Biochemist: What is the target, and where does our nanobody sit on it? These are the sequences.

Target: MGIPPAKNLFQVKQRAKAILVLMHLEDCPWCHFVINEVFDPMIELKEYTDKLVIRQIEIDSSLALYDFDGSQIDGDVFAHRYNVDFYPTVLLFDARGQLLEKIIGVASEETYWTDLDKLLNKQGIL

Starting nanobody: EVQLLESGGGEVQPGGSLRLSCAASGFTVSDRFMSWYRQAPGKQREWVSVIDSDGNTDYAESVKGRFTISRDNAKNTLYLQMSSLRAEDTAVYYCTSADDDDDDEEYIETYWGQGTLVTVKP

In silico complex, binder last:
Amino acid sequence: MGIPPAKNLFQVKQRAKAILVLMHLEDCPWCHFVINEVFDPMIELKEYTDKLVIRQIEIDSSLALYDFDGSQIDGDVFAHRYNVDFYPTVLLFDARGQLLEKIIGVASEETYWTDLDKLLNKQGIL
Amino acid sequence: EVQLLESGGGEVQPGGSLRLSCAASGFTVSDRFMSWYRQAPGKQREWVSVIDSDGNTDYAESVKGRFTISRDNAKNTLYLQMSSLRAEDTAVYYCTSADDDDDDEEYIETYWGQGTLVTVKP
Repeated sequence: MGIPPAKNLFQVKQRAKAILVLMHLEDCPWCHFVINEVFDPMIELKEYTDKLVIRQIEIDSSLALYDFDGSQIDGDVFAHRYNVDFYPTVLLFDARGQLLEKIIGVASEETYWTDLDKLLNKQGIL
Repeated sequence: EVQLLESGGGEVQPGGSLRLSCAASGFTVSDRFMSWYRQAPGKQREWVSVIDSDGNTDYAESVKGRFTISRDNAKNTLYLQMSSLRAEDTAVYYCTSADDDDDDEEYIETYWGQGTLVTVKP
């Protein structure tokens, strides 16, 4: 998987771009779908990476991260702060770290990327 | 070897001021993600403030407008200027240091001082 972890969201926020955080689990087939078929290809495309910072949190790891405020937490605390209890979940933040959209699960494998594009355009990111 | 030594704690009246210091050795404070945390008796440790290597800062809502984080690179020292102190600010205050690289090879390694006690009399 080529998506960088959300190690320091305080620092990422300083890039002044919209921020997409993929929240996932290790043993999760639908998580593997979005990783392999959507986000791994997407991070290779300048049309997205010029406008959007893409990061991931593997929730069942105990790895520390800095939240947008600079506090040190882990993935479980981050999930609790944003009321995430189903995986995969994509959180879309504006350049100031404010939550814009929460995309829970995979409604349709065939349209996932197109639906994401529509959401990003609606928010003025693309 | 990384070492952090907090000082400047003490007793103060409500509305008073204190400046906490965190003397660092084994690294340069301006290259690191530096934070203050506090722990009141019987409570969990809570984040107070941060300053990153570029000088960006933020504060917990409970202290915003009353506390200021800063650093003196010549003295390799982190500061927390506390003003308008309240009884609920009574706690042991800890300085922390971590790298703030966006490198995904390493997990965050955080170093902690031993703390300095601040008591705001009721």

Structural biologist: It is a thioredoxin-like fold domain-containing protein. The site spans its N-terminal loop around Lys7, a helix carrying Phe10, Gln11 and Arg15, the strand residue Arg55, and strands and loops from Leu63 to Gln72. All structures and outcomes here are computed predictions, not measurements.

Biochemist: Taking this nanobody as the baseline, how does predicted affinity change with Asp52Asn, in CDR2?

Structural biologist: It falls. Asp52 rests against target Phe10, and the variant has no reliable pose. The mutation removes a charge while keeping the shape, and that contact doesn't explain the loss.

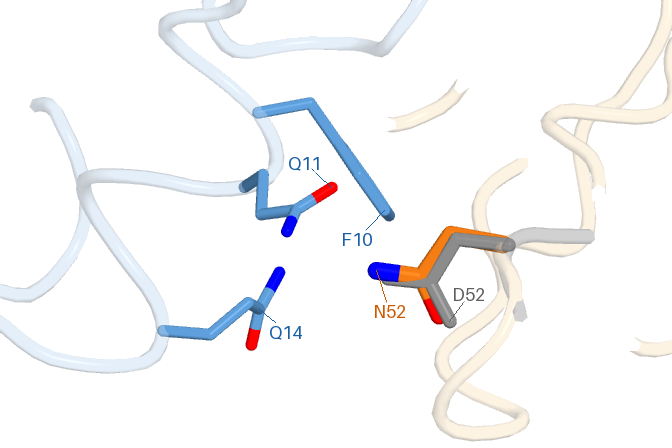
Asp52Asn, with the old side chain gray, the new one orange, and target Phe10, Gln11 and Gln14 blue. The close-ups each come from a single predicted structure, whose polar contacts are dashed; some don't hold up in repeat predictions, and the text doesn't count them.

Biochemist: What does Asp52Asn + Ala98Leu + Asp101Asn, which also changes CDR3, do to affinity?

Structural biologist: It lowers predicted affinity sharply, leaving the pose uncertain. Ala98 sits against target Tyr66, while Asp101 grazes target Lys7. Leucine may crowd the tyrosine, but its effect isn't isolated.

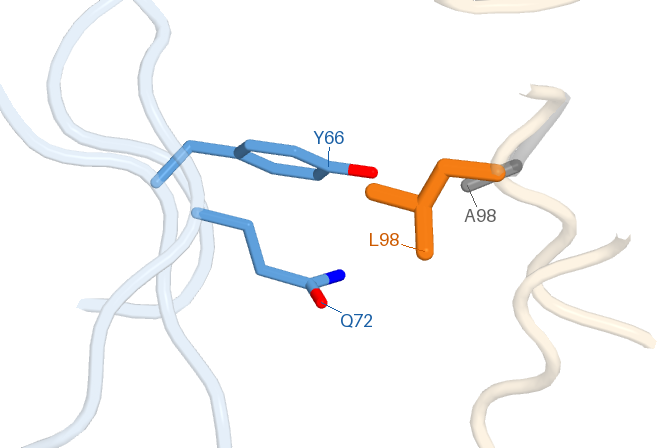
Ala98Leu, overlaid on the baseline pose, with target Tyr66 and Gln72.

Biochemist: Is binding better after Val50Arg, in CDR2, or not?

Structural biologist: No, it's predicted to be far worse. Val50 makes a nonpolar contact with target Phe10, and with arginine no dependable complex emerges. A long, charged side chain probably fits that space poorly.

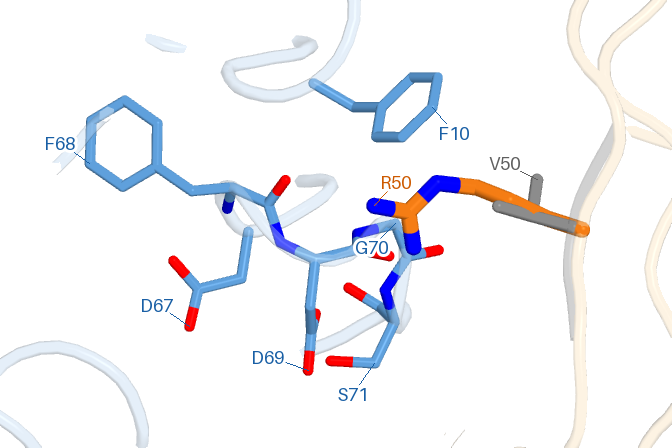
Val50Arg, overlaid on the baseline pose, with target Phe10 and Asp67 through Ser71.

Biochemist: Does Asp104Ser, in CDR3, leave the target bound more firmly?

Structural biologist: Yes, more firmly in the prediction, and it becomes the baseline. Aspartate skims target Pro4 and Pro5; serine skims Pro5 and Lys7. Nearby, binder Asp102 gains contact with target Val12, and binder Asp103 forms a salt bridge to target Arg15. Removing a charge from this very acidic loop may help its neighbours settle.

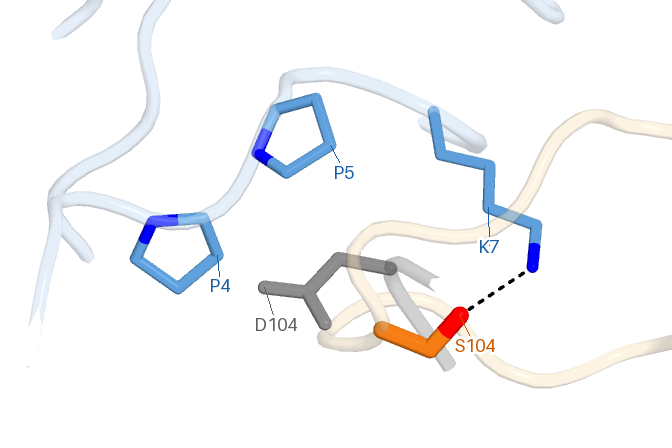
Asp104Ser beside target Pro4, Pro5 and Lys7.

Biochemist: Is Asp102Lys, in the same loop, harmful or helpful?

Structural biologist: Very harmful, the prediction says. Asp102 forms salt bridges with target Arg15 and Arg55, makes a backbone hydrogen bond to the latter, and lies against target Gln11 and Val12. The lysine variant can't be placed reliably, plausibly because attraction to the arginines turns into repulsion.

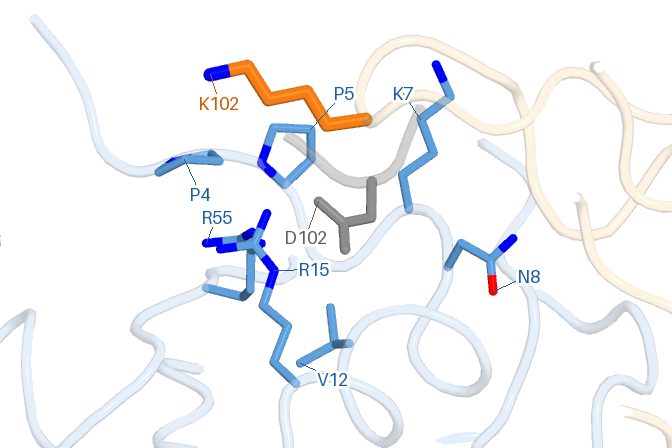
Asp102Lys, overlaid on the baseline pose, with target residues including Val12, Arg15 and Arg55.

Biochemist: Does Asp101Asn alone give better affinity than the baseline has?

Structural biologist: No, poorer predicted affinity. Either residue only brushes target Lys7, but binder Asp102 loses its backbone hydrogen bond to target Arg55, so the cost may be indirect.

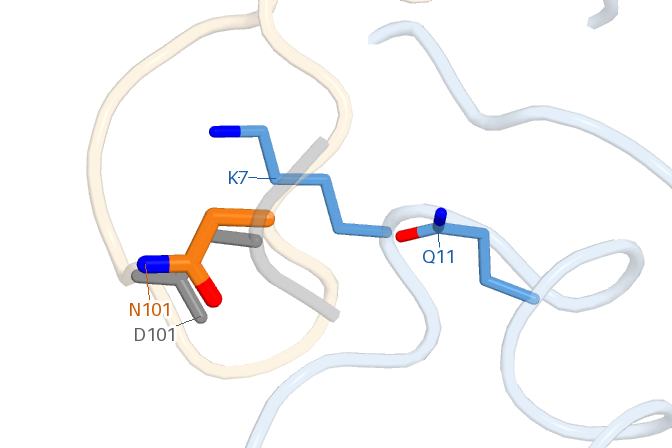
Asp101Asn near target Lys7 and Gln11.

Biochemist: Describe the change in predicted affinity from Asp58Asn, in CDR2.

Structural biologist: It rises greatly, and the mutation joins Asp104Ser in the baseline. Both residues lie against target Phe10, but asparagine adds a hydrogen bond to the backbone of target Asp69. Its amide can donate where aspartate cannot, and probably relieves repulsion between the acids. That apparently outweighs losses in CDR3: Asp103's bridge to target Arg15, and Asp102's contact with target Gln11 and backbone bond to target Arg55.

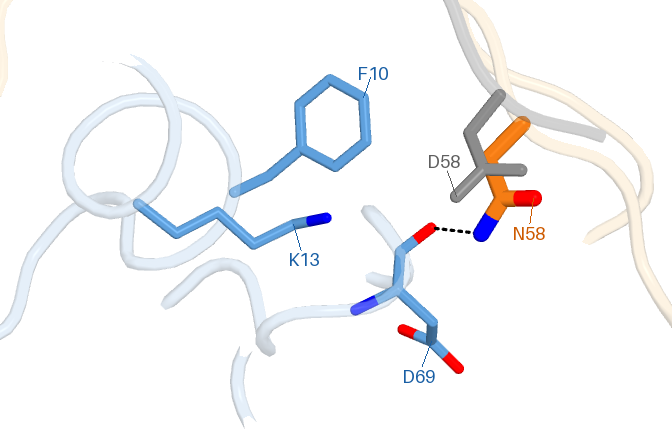
Asp58Asn with target Phe10, Lys13 and Asp69.

Biochemist: What does Asp101Asn do on this baseline?

Structural biologist: Nothing meaningful; predicted affinity holds steady, and aspartate stays. Here Asp101 makes a backbone hydrogen bond to target Lys7, which asparagine hardly reaches, and binder Asp99 loses its salt bridge to that lysine. The contacts don't explain why this costs so little.

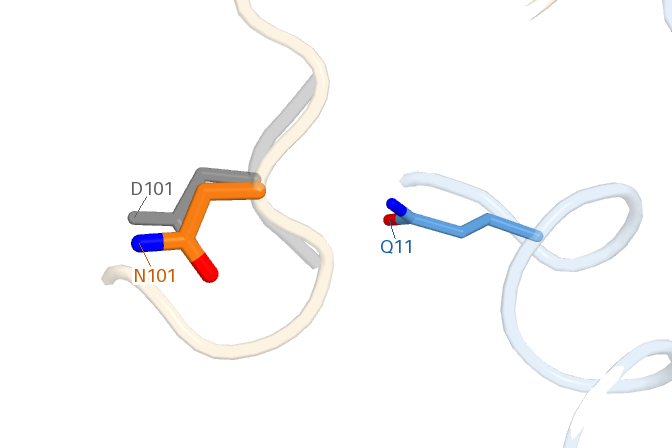
Asp101Asn near target Gln11.

Biochemist: Is binding better after Phe33Ser, in CDR1?

Structural biologist: No, it's computed to be far worse, with no trustworthy pose. Phe33 nestles against target Asn8, Phe10 and Tyr66. Small, polar serine presumably can't replace a ring's packing against those aromatics.

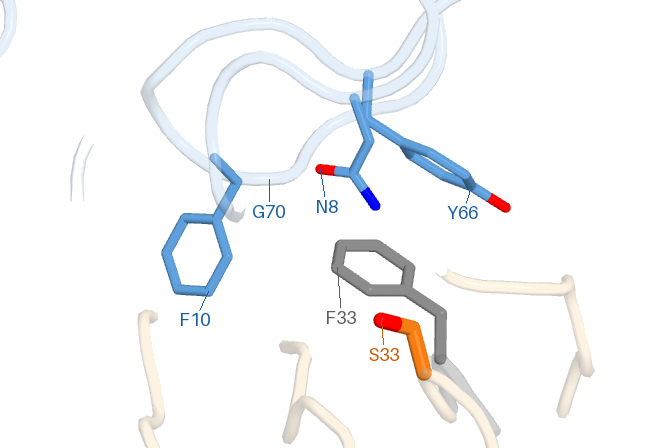
Phe33Ser, overlaid on the baseline pose, with target Asn8, Phe10, Tyr66 and Gly70.

Biochemist: I'm curious whether Asn58Lys holds the target more firmly.

Structural biologist: No, much less firmly, as modelled. Asn58 touches target Phe10 and bonds to the backbone of target Asp69; lysine leaves the pose unresolved. A positive charge near that acid sounds attractive, but the position seems to need the short amide's geometry.

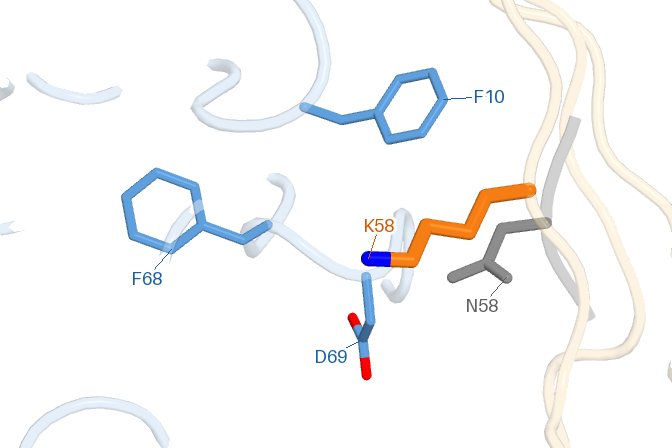
Asn58Lys with target Phe10, Phe68 and Asp69.

Biochemist: Is Asn56Gln, also in CDR2, harmful or helpful?

Structural biologist: Harmful, by the prediction. Both amides rest on target Phe10 and Gln14, but binder Asp99 loses its bridge to target Lys7. That loss is tolerated in another variant, so the cause is unclear.

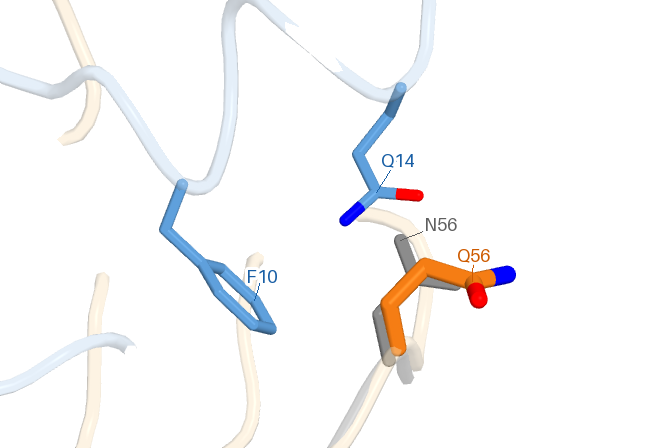
Asn56Gln beside target Phe10 and Gln14.

Biochemist: Does Phe33Val + Asn56Asp + Asp101Tyr give better affinity?

Structural biologist: No, far poorer predicted affinity, without a credible pose. The variant removes the ring against target Phe10 and Tyr66, adds charge beside target Gln14, and puts bulk where Asp101 bonds to target Lys7. Losing the ring is a likely contributor given Phe33Ser, but the effects can't be separated.

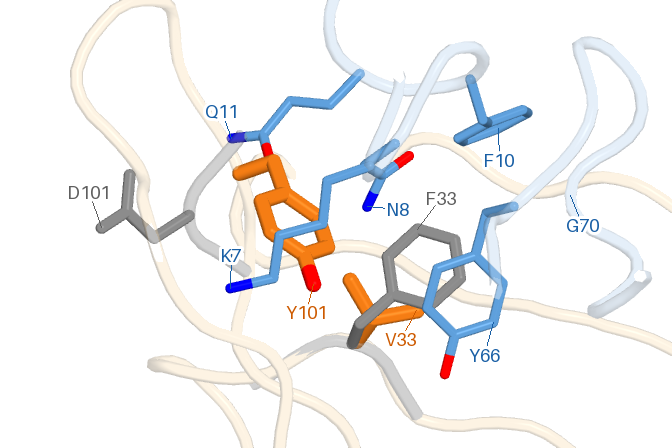
Asp101Tyr + Phe33Val, overlaid on the baseline pose, with target residues including Lys7, Phe10 and Tyr66.

Biochemist: How does predicted affinity respond to Thr57Ile, in CDR2?

Structural biologist: It holds steady, so the baseline stays. Both side chains scarcely reach target Phe10, which suggests that polarity matters little there.

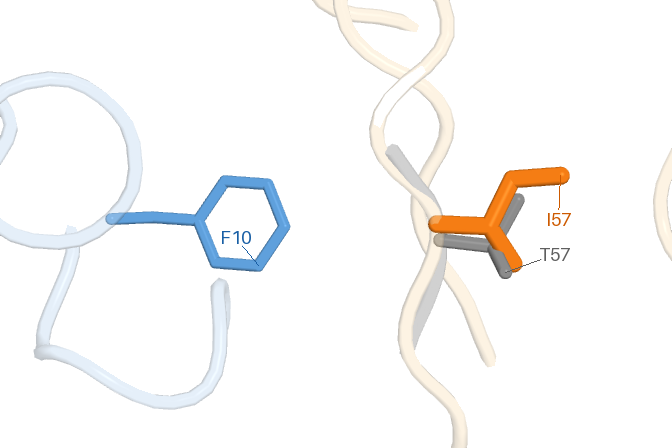
Thr57Ile near target Phe10.

Biochemist: What does Asn58Tyr + Asp101Met + Thr110His do to affinity?

Structural biologist: It lowers computed affinity greatly, and no convincing pose remains. Each replaced residue makes a hydrogen bond: Asn58 to target Asp69, Asp101 to target Lys7, and Thr110, in CDR3, to target Gln72. Larger side chains may disturb these, but no single mutation can be blamed.

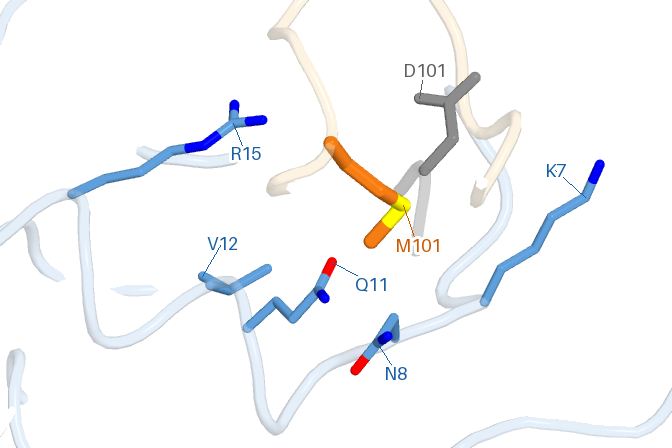
Asp101Met with target Lys7, Asn8, Gln11, Val12 and Arg15.

Biochemist: Is binding better after Val50Tyr, or not?

Structural biologist: No, it's expected to be far worse. Valine's contact with target Phe10 again gives way to an uncertain pose. Since tyrosine and arginine both fare badly, size is probably the shared problem.

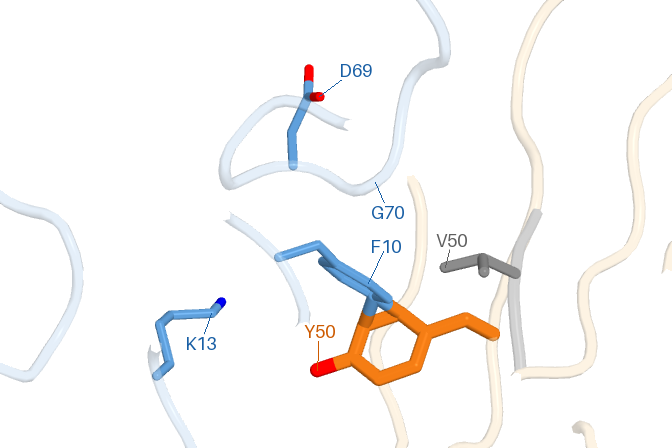
Val50Tyr with target Phe10, Lys13, Asp69 and Gly70.

Biochemist: Does Asp52Asn + Thr57Tyr + Asp101Leu leave the target bound more firmly?

Structural biologist: Yes, predicted binding is firmer, and all three mutations are kept. Asn52 retains the contact with target Phe10 and now touches and hydrogen-bonds to target Gln11. Tyr57 only grazes that phenylalanine, while Leu101 trades the backbone bond to target Lys7 for light contact with it and target Asn8. Binder Phe33 and Asp102 also gain contact with target Gln11, and Asp102 recovers its backbone bond to target Arg55, though binder Asn58 stops packing against target Phe10.

A closer fit around target Gln11 may explain the gain. Yet Asp52Asn alone is unfavorable in the starting nanobody, so any benefit seems to depend on its surroundings, and no one mutation earns the credit.

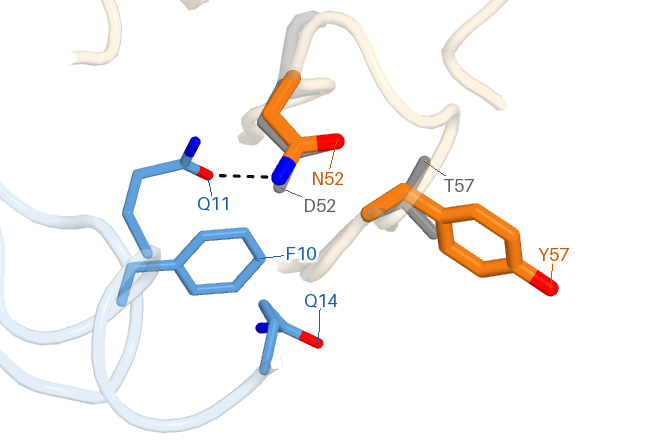
Asp52Asn + Thr57Tyr with target Phe10, Gln11 and Gln14.

Biochemist: Which variant ranks best overall?

Structural biologist: Asp52Asn + Thr57Tyr + Asp58Asn + Asp101Leu + Asp104Ser. It is predicted to bind far better than the start, with a confidently modelled interface.

Its sequence: EVQLLESGGGEVQPGGSLRLSCAASGFTVSDRFMSWYRQAPGKQREWVSVINSDGNYNYAESVKGRFTISRDNAKNTLYLQMSSLRAEDTAVYYCTSADDLDDSEEYIETYWGQGTLVTVKP

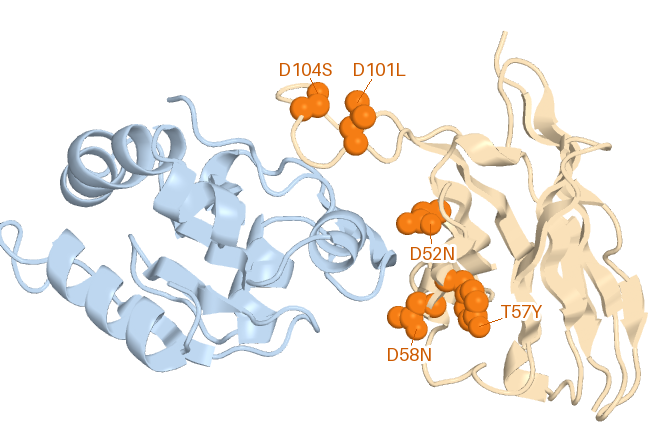
The whole final complex, with the target pale blue, the binder pale orange, and side chains that differ from the start as orange spheres.

Biochemist: So what does this target want from a binder?

Structural biologist: The predictions favor surrounding target Phe10 with an aromatic ring at binder position 33, compact valine at 50 and a short amide at 56. They favor asparagine at 58 for the backbone of target Asp69, and aspartate at 102 for target Arg15 and Arg55. Serine is preferred to aspartate at binder position 104, and in the best combination Asn52 and Asp100 hydrogen-bond to target Gln11.

Further modelled support, never varied in isolation, comes from Trp47 against target Asp69 through Ser71, Ala98 and Ile108 against target Tyr66, and Tyr37 and Thr110 bonding to target Gln72. Binder position 57 looks permissive, while 52 and 101 depend on context. In the binder, the predictions argue against bulk at 50, losing the ring at 33, lengthening 56, and lysine at 58 or 102.